Interviewer: How does a helical minibinder grip a surface where exposed aromatic rings lie among lysines and arginines, offering both greasy patches and charges to pair? The target is a bacterial MORN repeat variant.

Its sequence is: MARRLPEKPSAQTSEPFIQNHKDGSLWATGQTKDGQPTGYWEWFRRDGTRLRSGHFTAGVQTGEWTTYDKTGQVYKVTVMKPKKPAVRSSPGGAGS

The starting binder is: DIEEEIDEEFFKEVIKYLVSEAEEQEMTPETVKVQLAFFFRELLRRFERAGRKRAARRLMRFWDRVQDLLEEAVEDENISAFFRRLLQ

Predicted starting complex, target first:
Amino acid sequence: MARRLPEKPSAQTSEPFIQNHKDGSLWATGQTKDGQPTGYWEWFRRDGTRLRSGHFTAGVQTGEWTTYDKTGQVYKVTVMKPKKPAVRSSPGGAGS
Amino acid sequence: DIEEEIDEEFFKEVIKYLVSEAEEQEMTPETVKVQLAFFFRELLRRFERAGRKRAARRLMRFWDRVQDLLEEAVEDENISAFFRRLLQ
Repeated sequence: MARRLPEKPSAQTSEPFIQNHKDGSLWATGQTKDGQPTGYWEWFRRDGTRLRSGHFTAGVQTGEWTTYDKTGQVYKVTVMKPKKPAVRSSPGGAGS
Repeated sequence: DIEEEIDEEFFKEVIKYLVSEAEEQEMTPETVKVQLAFFFRELLRRFERAGRKRAARRLMRFWDRVQDLLEEAVEDENISAFFRRLLQ
């Protein structure tokens, strides 16, 4: 099934992803497309507080990634930059 | 036998792959966690389809240890420490 993505939202080809800590509390939630992380993602500590959030584009962290402290306030924001291999460094297809 | 080979071989391959990928692409711990999670989910599905319950249980135990180290790496923003501890 090698269909190119049309104008549609990623919801049709993306799947929700949930992973829990060992104690069953939420650790990570987001979406995947073709086995790669995509869209908005959130990460949580075992006590339920948000640790980090941000976006992936085709398996790569992009844009602003926000780290939260244990009170839920923004601690820092990191802007992800494209790296040299993000463009066309994987002609062999073993990308991620 | 086969389950032992799969456990050790896959663990070693995962470690080698992650170290190589992380250094080449300057991956963050979050990216490593997601990539590993997908790899292990797919491998677990393959074991379950094949009826290999012991291999699946051993993979889940390994993943359990990996999650502990990844949680530390994500909080500390230090993927090198994760690899160092995982290889011990």

Designer: The binder's second and third helices lie across the target's strands and loops. All structures and binding effects here are computed, and none are measured. Each variant makes swaps in the reference, the best binder so far.

Interviewer: Binder E30 rests against target W43 and forms a salt bridge with R52. Is E30S likely to reinforce the interaction?

Designer: No, it likely undermines it, and no reliable pose emerges. Serine is short and uncharged, so it probably loses both contacts.

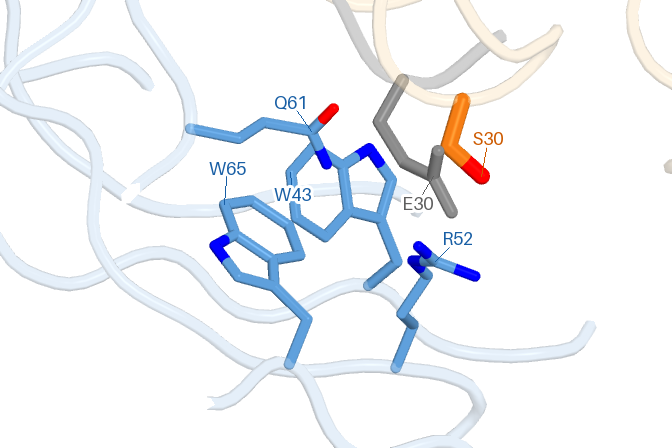
E30S near target W43 and R52, with the old side chain gray, the new one orange and target residues blue. Only one of the repeated predictions is pictured each time, with dashes for its possible hydrogen bonds; a bond that most other predictions lack is treated as absent in the text.

Interviewer: Binder D68 pairs with target K22. What does D68S do to affinity?

Designer: It lowers predicted affinity and leaves the placement uncertain. That loop lysine presumably needs an acidic partner.

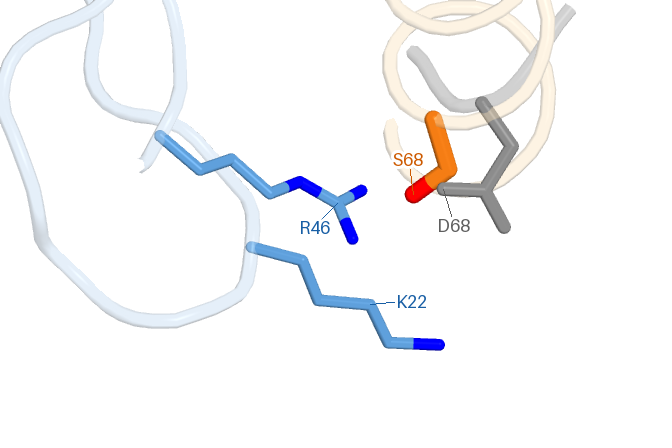
D68S with target K22 and R46.

Interviewer: Binder Q25 grazes target K83 and P85, E26 pairs with K83, and Q67 meets W27 and hydrogen-bonds to N20's backbone. Do Q25V, E26I and Q67T help or harm?

Designer: They harm predicted binding. With no dependable pose, I can't single out a swap.

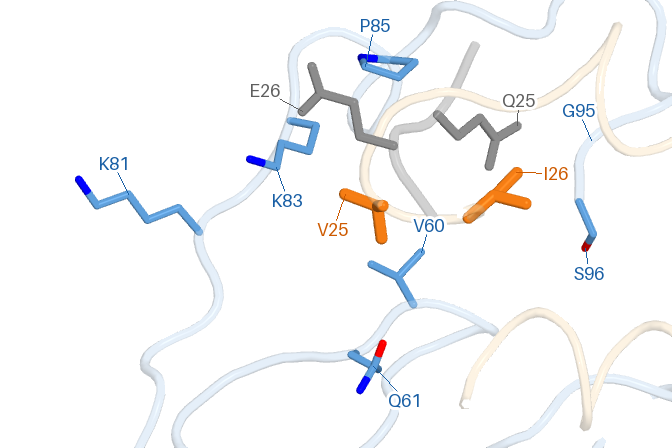
E26I and Q25V overlaid on the earlier pose, near target K83 and P85.

Interviewer: Suppose we have E21G, V34I and E71K. Binder E21 has no lasting contact, V34 sits against target P37, W41 and W43, and E71 engages H21, W27 and R46. Is this a poorer binder?

Designer: Yes, predicted poorer, without a settled pose. A lysine facing target R46 could be repelled, though the other swaps may contribute.

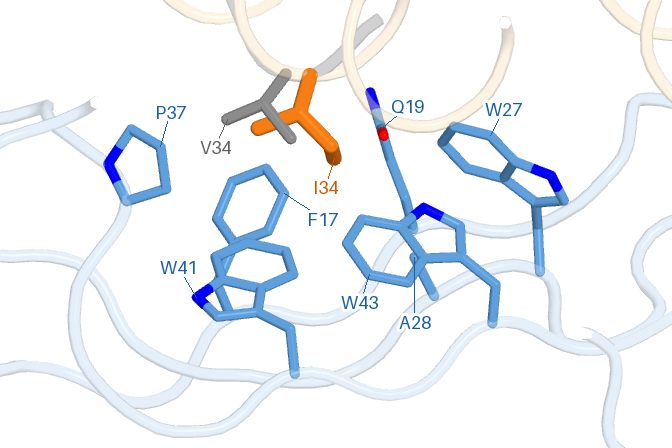
V34I with target P37, W41 and W43.

Interviewer: Could E24M, Q25V and E77F boost binding? Binder E24 makes no regular contact, Q25 skims the target's tail, and E77 pairs with target R52 and K76.

Designer: No, they likely reduce it, and the docking is uncertain. Removing the acid beside those basic residues is a plausible cause.

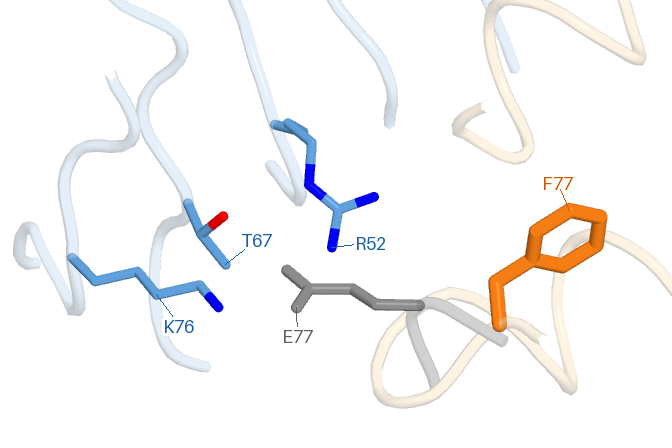
E77F overlaid on the earlier pose, near target R52 and K76.

Interviewer: Binder Q67, L70 and E71 all touch target W27. With Q67F, L70M and E71L, is the binder less sticky?

Designer: Yes, less sticky in the prediction, with no trustworthy pose. Extra grease may not repay the lost polar bonds to target N20, H21 and R46.

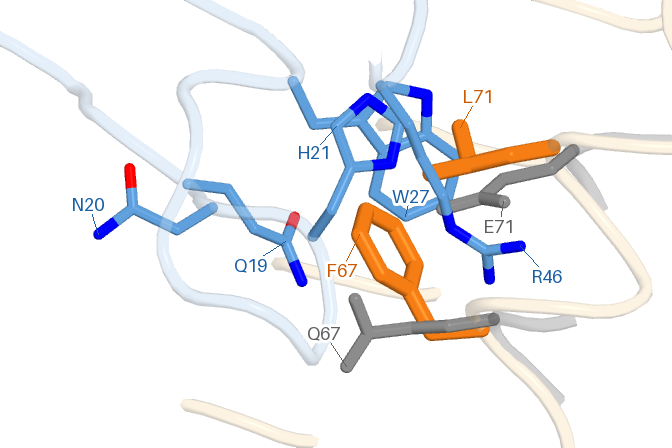
E71L and Q67F overlaid on the earlier pose, near target H21, W27 and R46.

Interviewer: Are E24I, R41K and E71Q likely to reinforce the interaction? Binder E24 is free of the target, R41 lies on target F17, and E71 pairs with R46.

Designer: No, they likely undermine it, leaving the pose unresolved. Glutamine keeps glutamate's shape without its charge, which may matter, but it isn't tested alone.

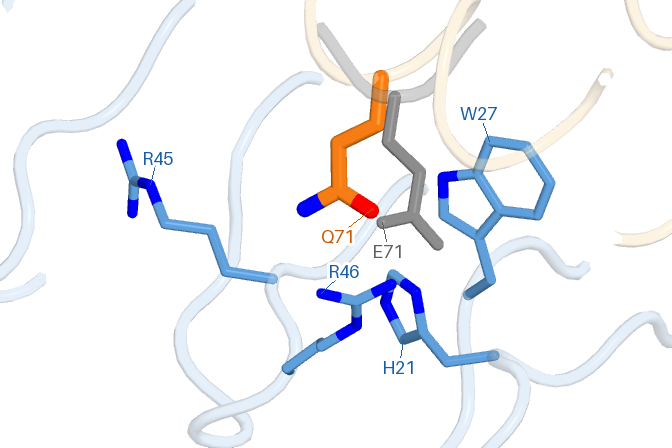
E71Q overlaid on the earlier pose, near target H21 and R46.

Interviewer: What does E71M alone do to affinity, given that glutamate's contacts with target H21, W27 and R46?

Designer: Predicted affinity falls, and no convincing pose forms. Methionine could cover a ring but cannot replace the salt bridge. Every replacement here so far fits a need for the carboxylate.

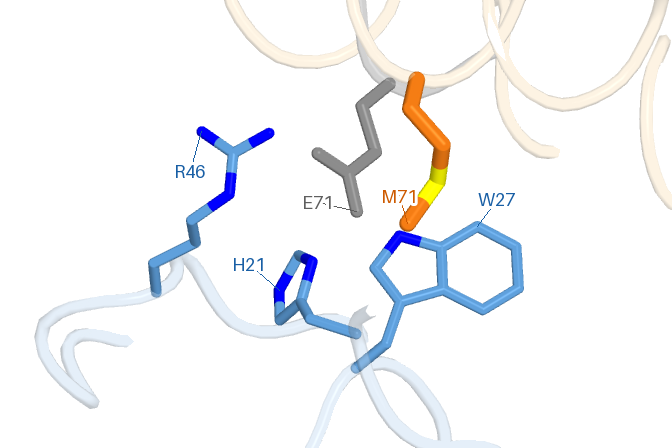
E71M with target H21, W27 and R46.

Interviewer: Tell me plainly whether E30P, L70V and E77R help or harm. Binder E30 and E77 both pair with target R52, while L70 touches W27.

Designer: They harm modelled binding, and the placement is unreliable. Target R52 would lose its acidic partners and face another arginine, while proline may disturb the helix.

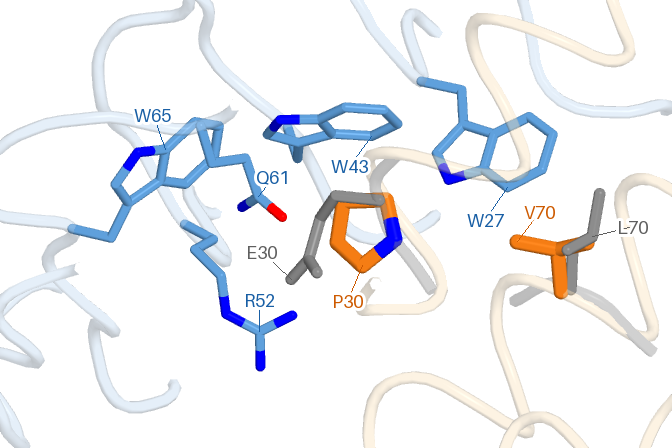
E30P and L70V overlaid on the earlier pose, near target W27, W43 and R52.

Interviewer: Suppose only Q67K is present, replacing the glutamine that touches target W27 and N20's backbone. A poorer binder?

Designer: Yes, predicted poorer, with no clear pose. Positive charge may be unwelcome near the target's basic loop residues.

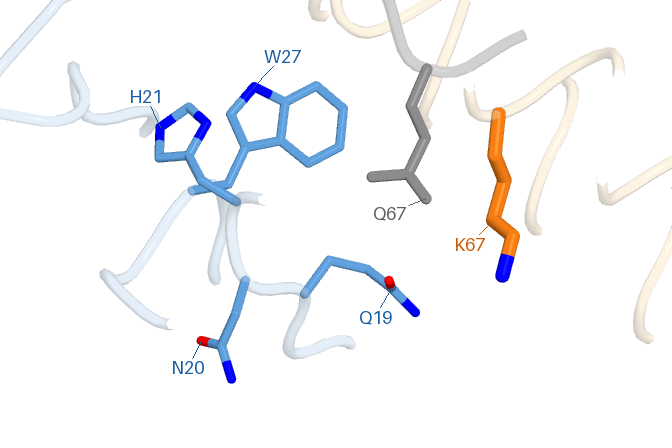
Q67K with target N20, H21 and W27.

Interviewer: Could A37K, R41F and D68S boost binding? Binder A37 and R41 lean on target F17, and D68 pairs with K22.

Designer: No, they likely reduce it, and the pose stays doubtful. D68S is unfavorable alone, so this says little about the others.

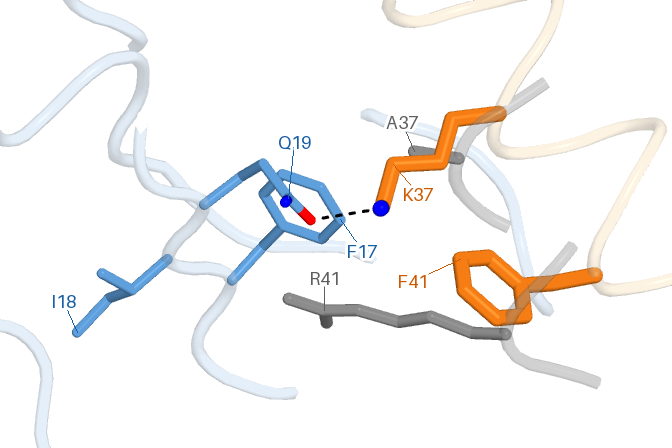
A37K and R41F with target F17, I18 and Q19.

Interviewer: Binder Y17 has no stable contact, K33 hydrogen-bonds to target Q19 and touches W27 and W43, and Q67 meets N20 and W27. Do Y17N, K33R and Q67M make it less sticky?

Designer: No, it is predicted about equally sticky, so the reference stays. R33 keeps lysine's contacts and adds target F17. M67 lies against Q19 and W27 without the backbone bond, and binder D64 slips off target K22. Gains and losses may cancel.

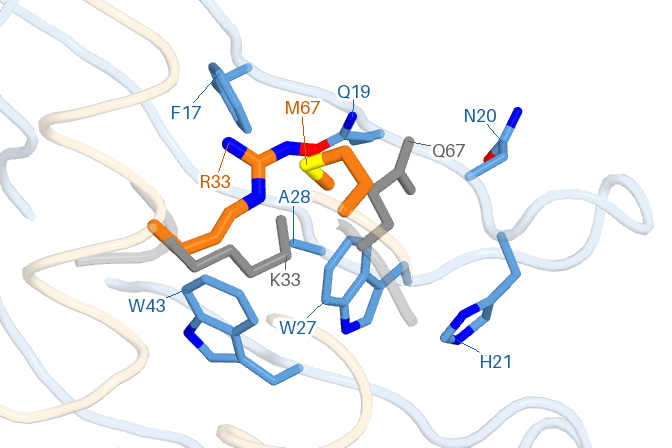
K33R and Q67M with target F17, Q19, W27 and W43.

Interviewer: Are E5V, K33W and Q67L likely to reinforce the interaction? Binder E5 makes no regular contact, while K33 and Q67 flank target W27, bonding to Q19 and N20 respectively.

Designer: Yes, likely by a large margin, and this becomes the reference. W33 spreads across target F17, Q19, W27, A28 and W43, while L67 only brushes N20 and K22, and V5 stays clear. Binder E30 gains a hydrogen bond to target Q61, though A37 leaves F17. I suspect the broad tryptophan ring suits this aromatic patch, but no variant isolates it.

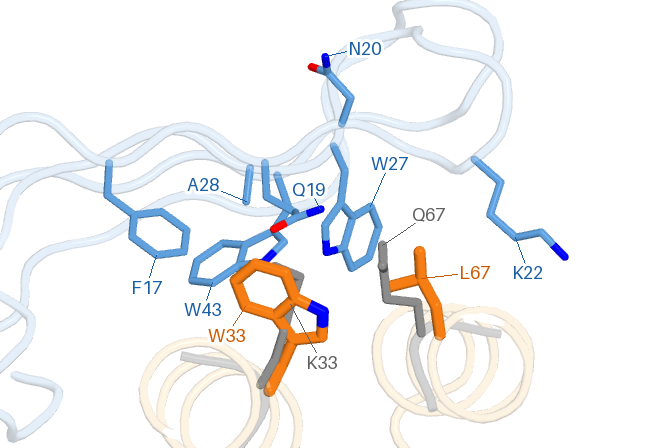
K33W and Q67L with target F17, Q19, W27 and W43.

Interviewer: What do Q35R, F38Y and V74L do to affinity? Binder Q35 has no lasting contact, F38 covers target F17, T32, G35 through P37 and W41, and V74 touches W27, its backbone bonding to R52.

Designer: They raise predicted affinity, and all carry forward. L74 keeps those contacts and reaches target W43 and L51. Y38 narrows to F17 and G35, and R35 stays clear. Binder A37 returns to target F17, and L67 settles on W27. Leucine's longer reach may explain the gain, though the credit is shared.

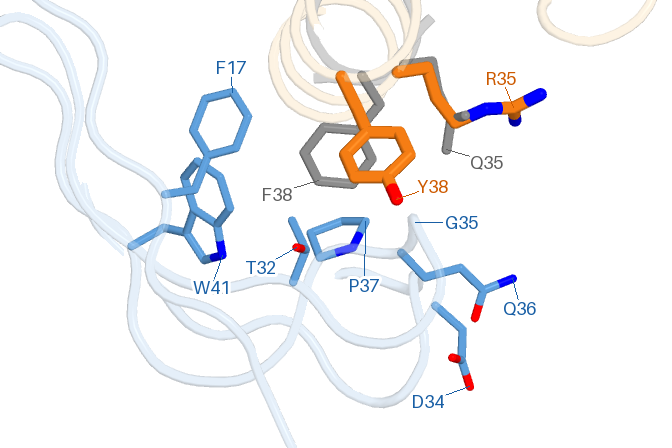
F38Y and Q35R with target F17, T32 and G35.

Interviewer: Do E71F, L74I and E75A help or harm? Binder E71 and E75 pair with target R46 and R45 respectively, and L74 contacts W27, W43, L51 and R52.

Designer: They harm predicted binding severely. F71 finds target W27, F44, R45 and L51, and A75 touches L51, but both salt bridges vanish. I74 loses W27 and the backbone bond. Nonpolar contact apparently cannot replace these polar links.

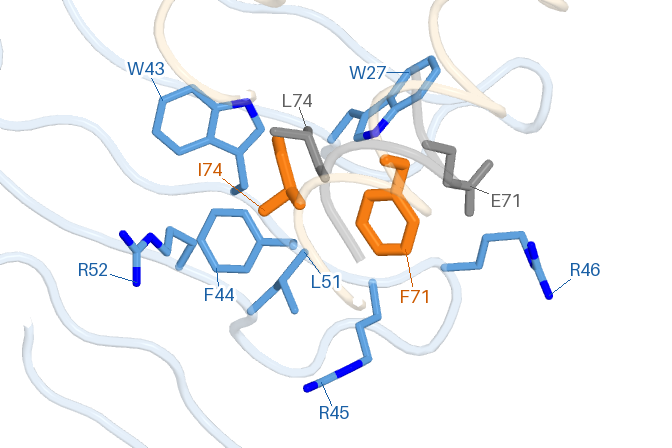
E71F and L74I with target W27, R45, R46 and L51.

Interviewer: Suppose F40Y is present, where binder F40 has no persistent target contact. A poorer binder?

Designer: Yes, predicted far poorer. Y40 makes no lasting contact either, so the interface doesn't explain it. Perhaps the hydroxyl disrupts the binder's own core.

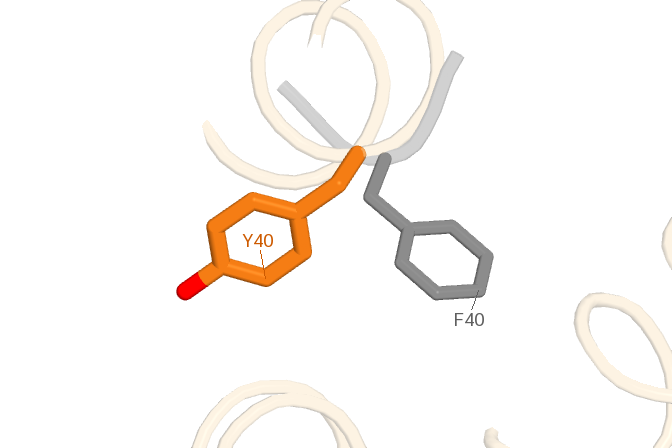
F40Y, with no target residue near enough to show.

Interviewer: Could E26G, T31S and L74V boost binding? Binder E26 now just grazes target K83, T31 skims F56 and Q61, and L74 spans W27, W43 and L51.

Designer: No, they likely reduce it. G26 loses touch, S31 changes little, and V74 gives up target W43 and L51. That supports leucine's reach mattering, without proving it.

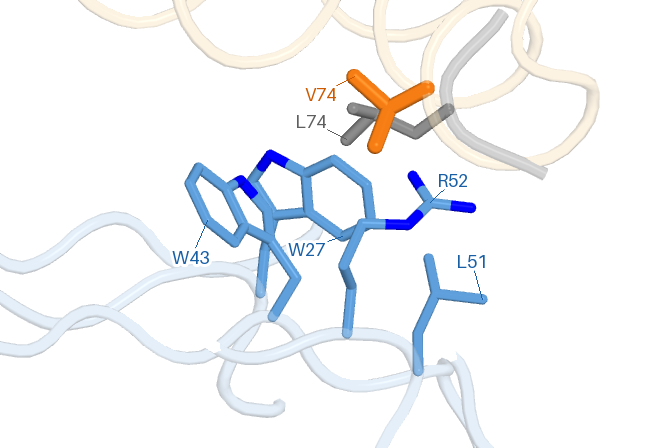
L74V with target W27, W43, L51 and R52.

Interviewer: Binder L67 lies against target W27. With L67A, is the binder less sticky?

Designer: No, it is predicted stickier, and this becomes the reference. A67 still touches target W27, and binder W33 now reaches target W41. With tryptophan at 33, a smaller side chain here may let the helices seat more closely.

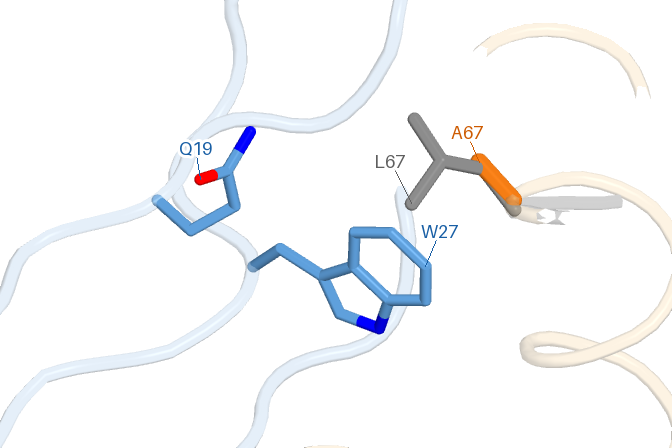
L67A with target Q19 and W27.

Interviewer: Are E26D, D64Y and E77P likely to reinforce the interaction? Binder E26 brushes target K83, D64 touches K22, and E77 pairs with R52 and K76.

Designer: No, they likely undermine it. Y64 still touches target K22, but D26 and P77 make no lasting contact, and binder D68 loses its bridge to K22. The lost charge pairs are the probable cost.

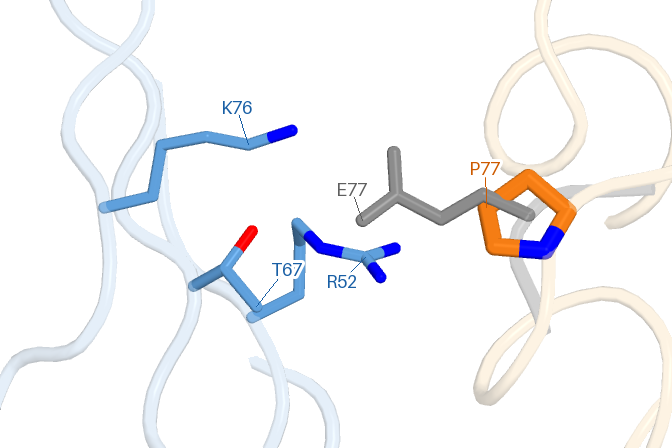
E77P with target R52, T67 and K76.

Interviewer: Which design comes out best?

Designer: The one carrying E5V, K33W, Q35R, F38Y, Q67A and V74L. It is predicted to bind far better than the start, with a confidently modelled interface.

Its sequence is: DIEEVIDEEFFKEVIKYLVSEAEEQEMTPETVWVRLAYFFRELLRRFERAGRKRAARRLMRFWDRVADLLEEALEDENISAFFRRLLQ

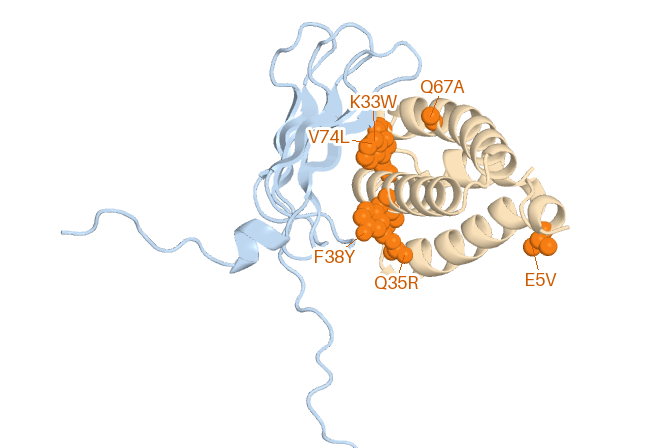
The final complex, with the target pale blue, the binder pale orange and side chains changed from the start as orange spheres.

Interviewer: What does this target want from a binder?

Designer: The predictions favor a nonpolar center ringed by acids. Binder W33, V34, L70 and L74 cover the target's tryptophans, alanine suits position 67, and A37, Y38 and R41 surround target F17. The support for W33 and L74 comes from combined swaps.

Around that center, they favor binder E30 facing target R52, D68 facing K22 and R46, and E71 facing H21 and R46, each backed by a single swap. Less directly, they favor E75 against target R45 and E77 against R52 and K76. They disfavor neutralizing or reversing those acids, lysine at 67, and tyrosine in place of binder F40, even though it lies outside the interface.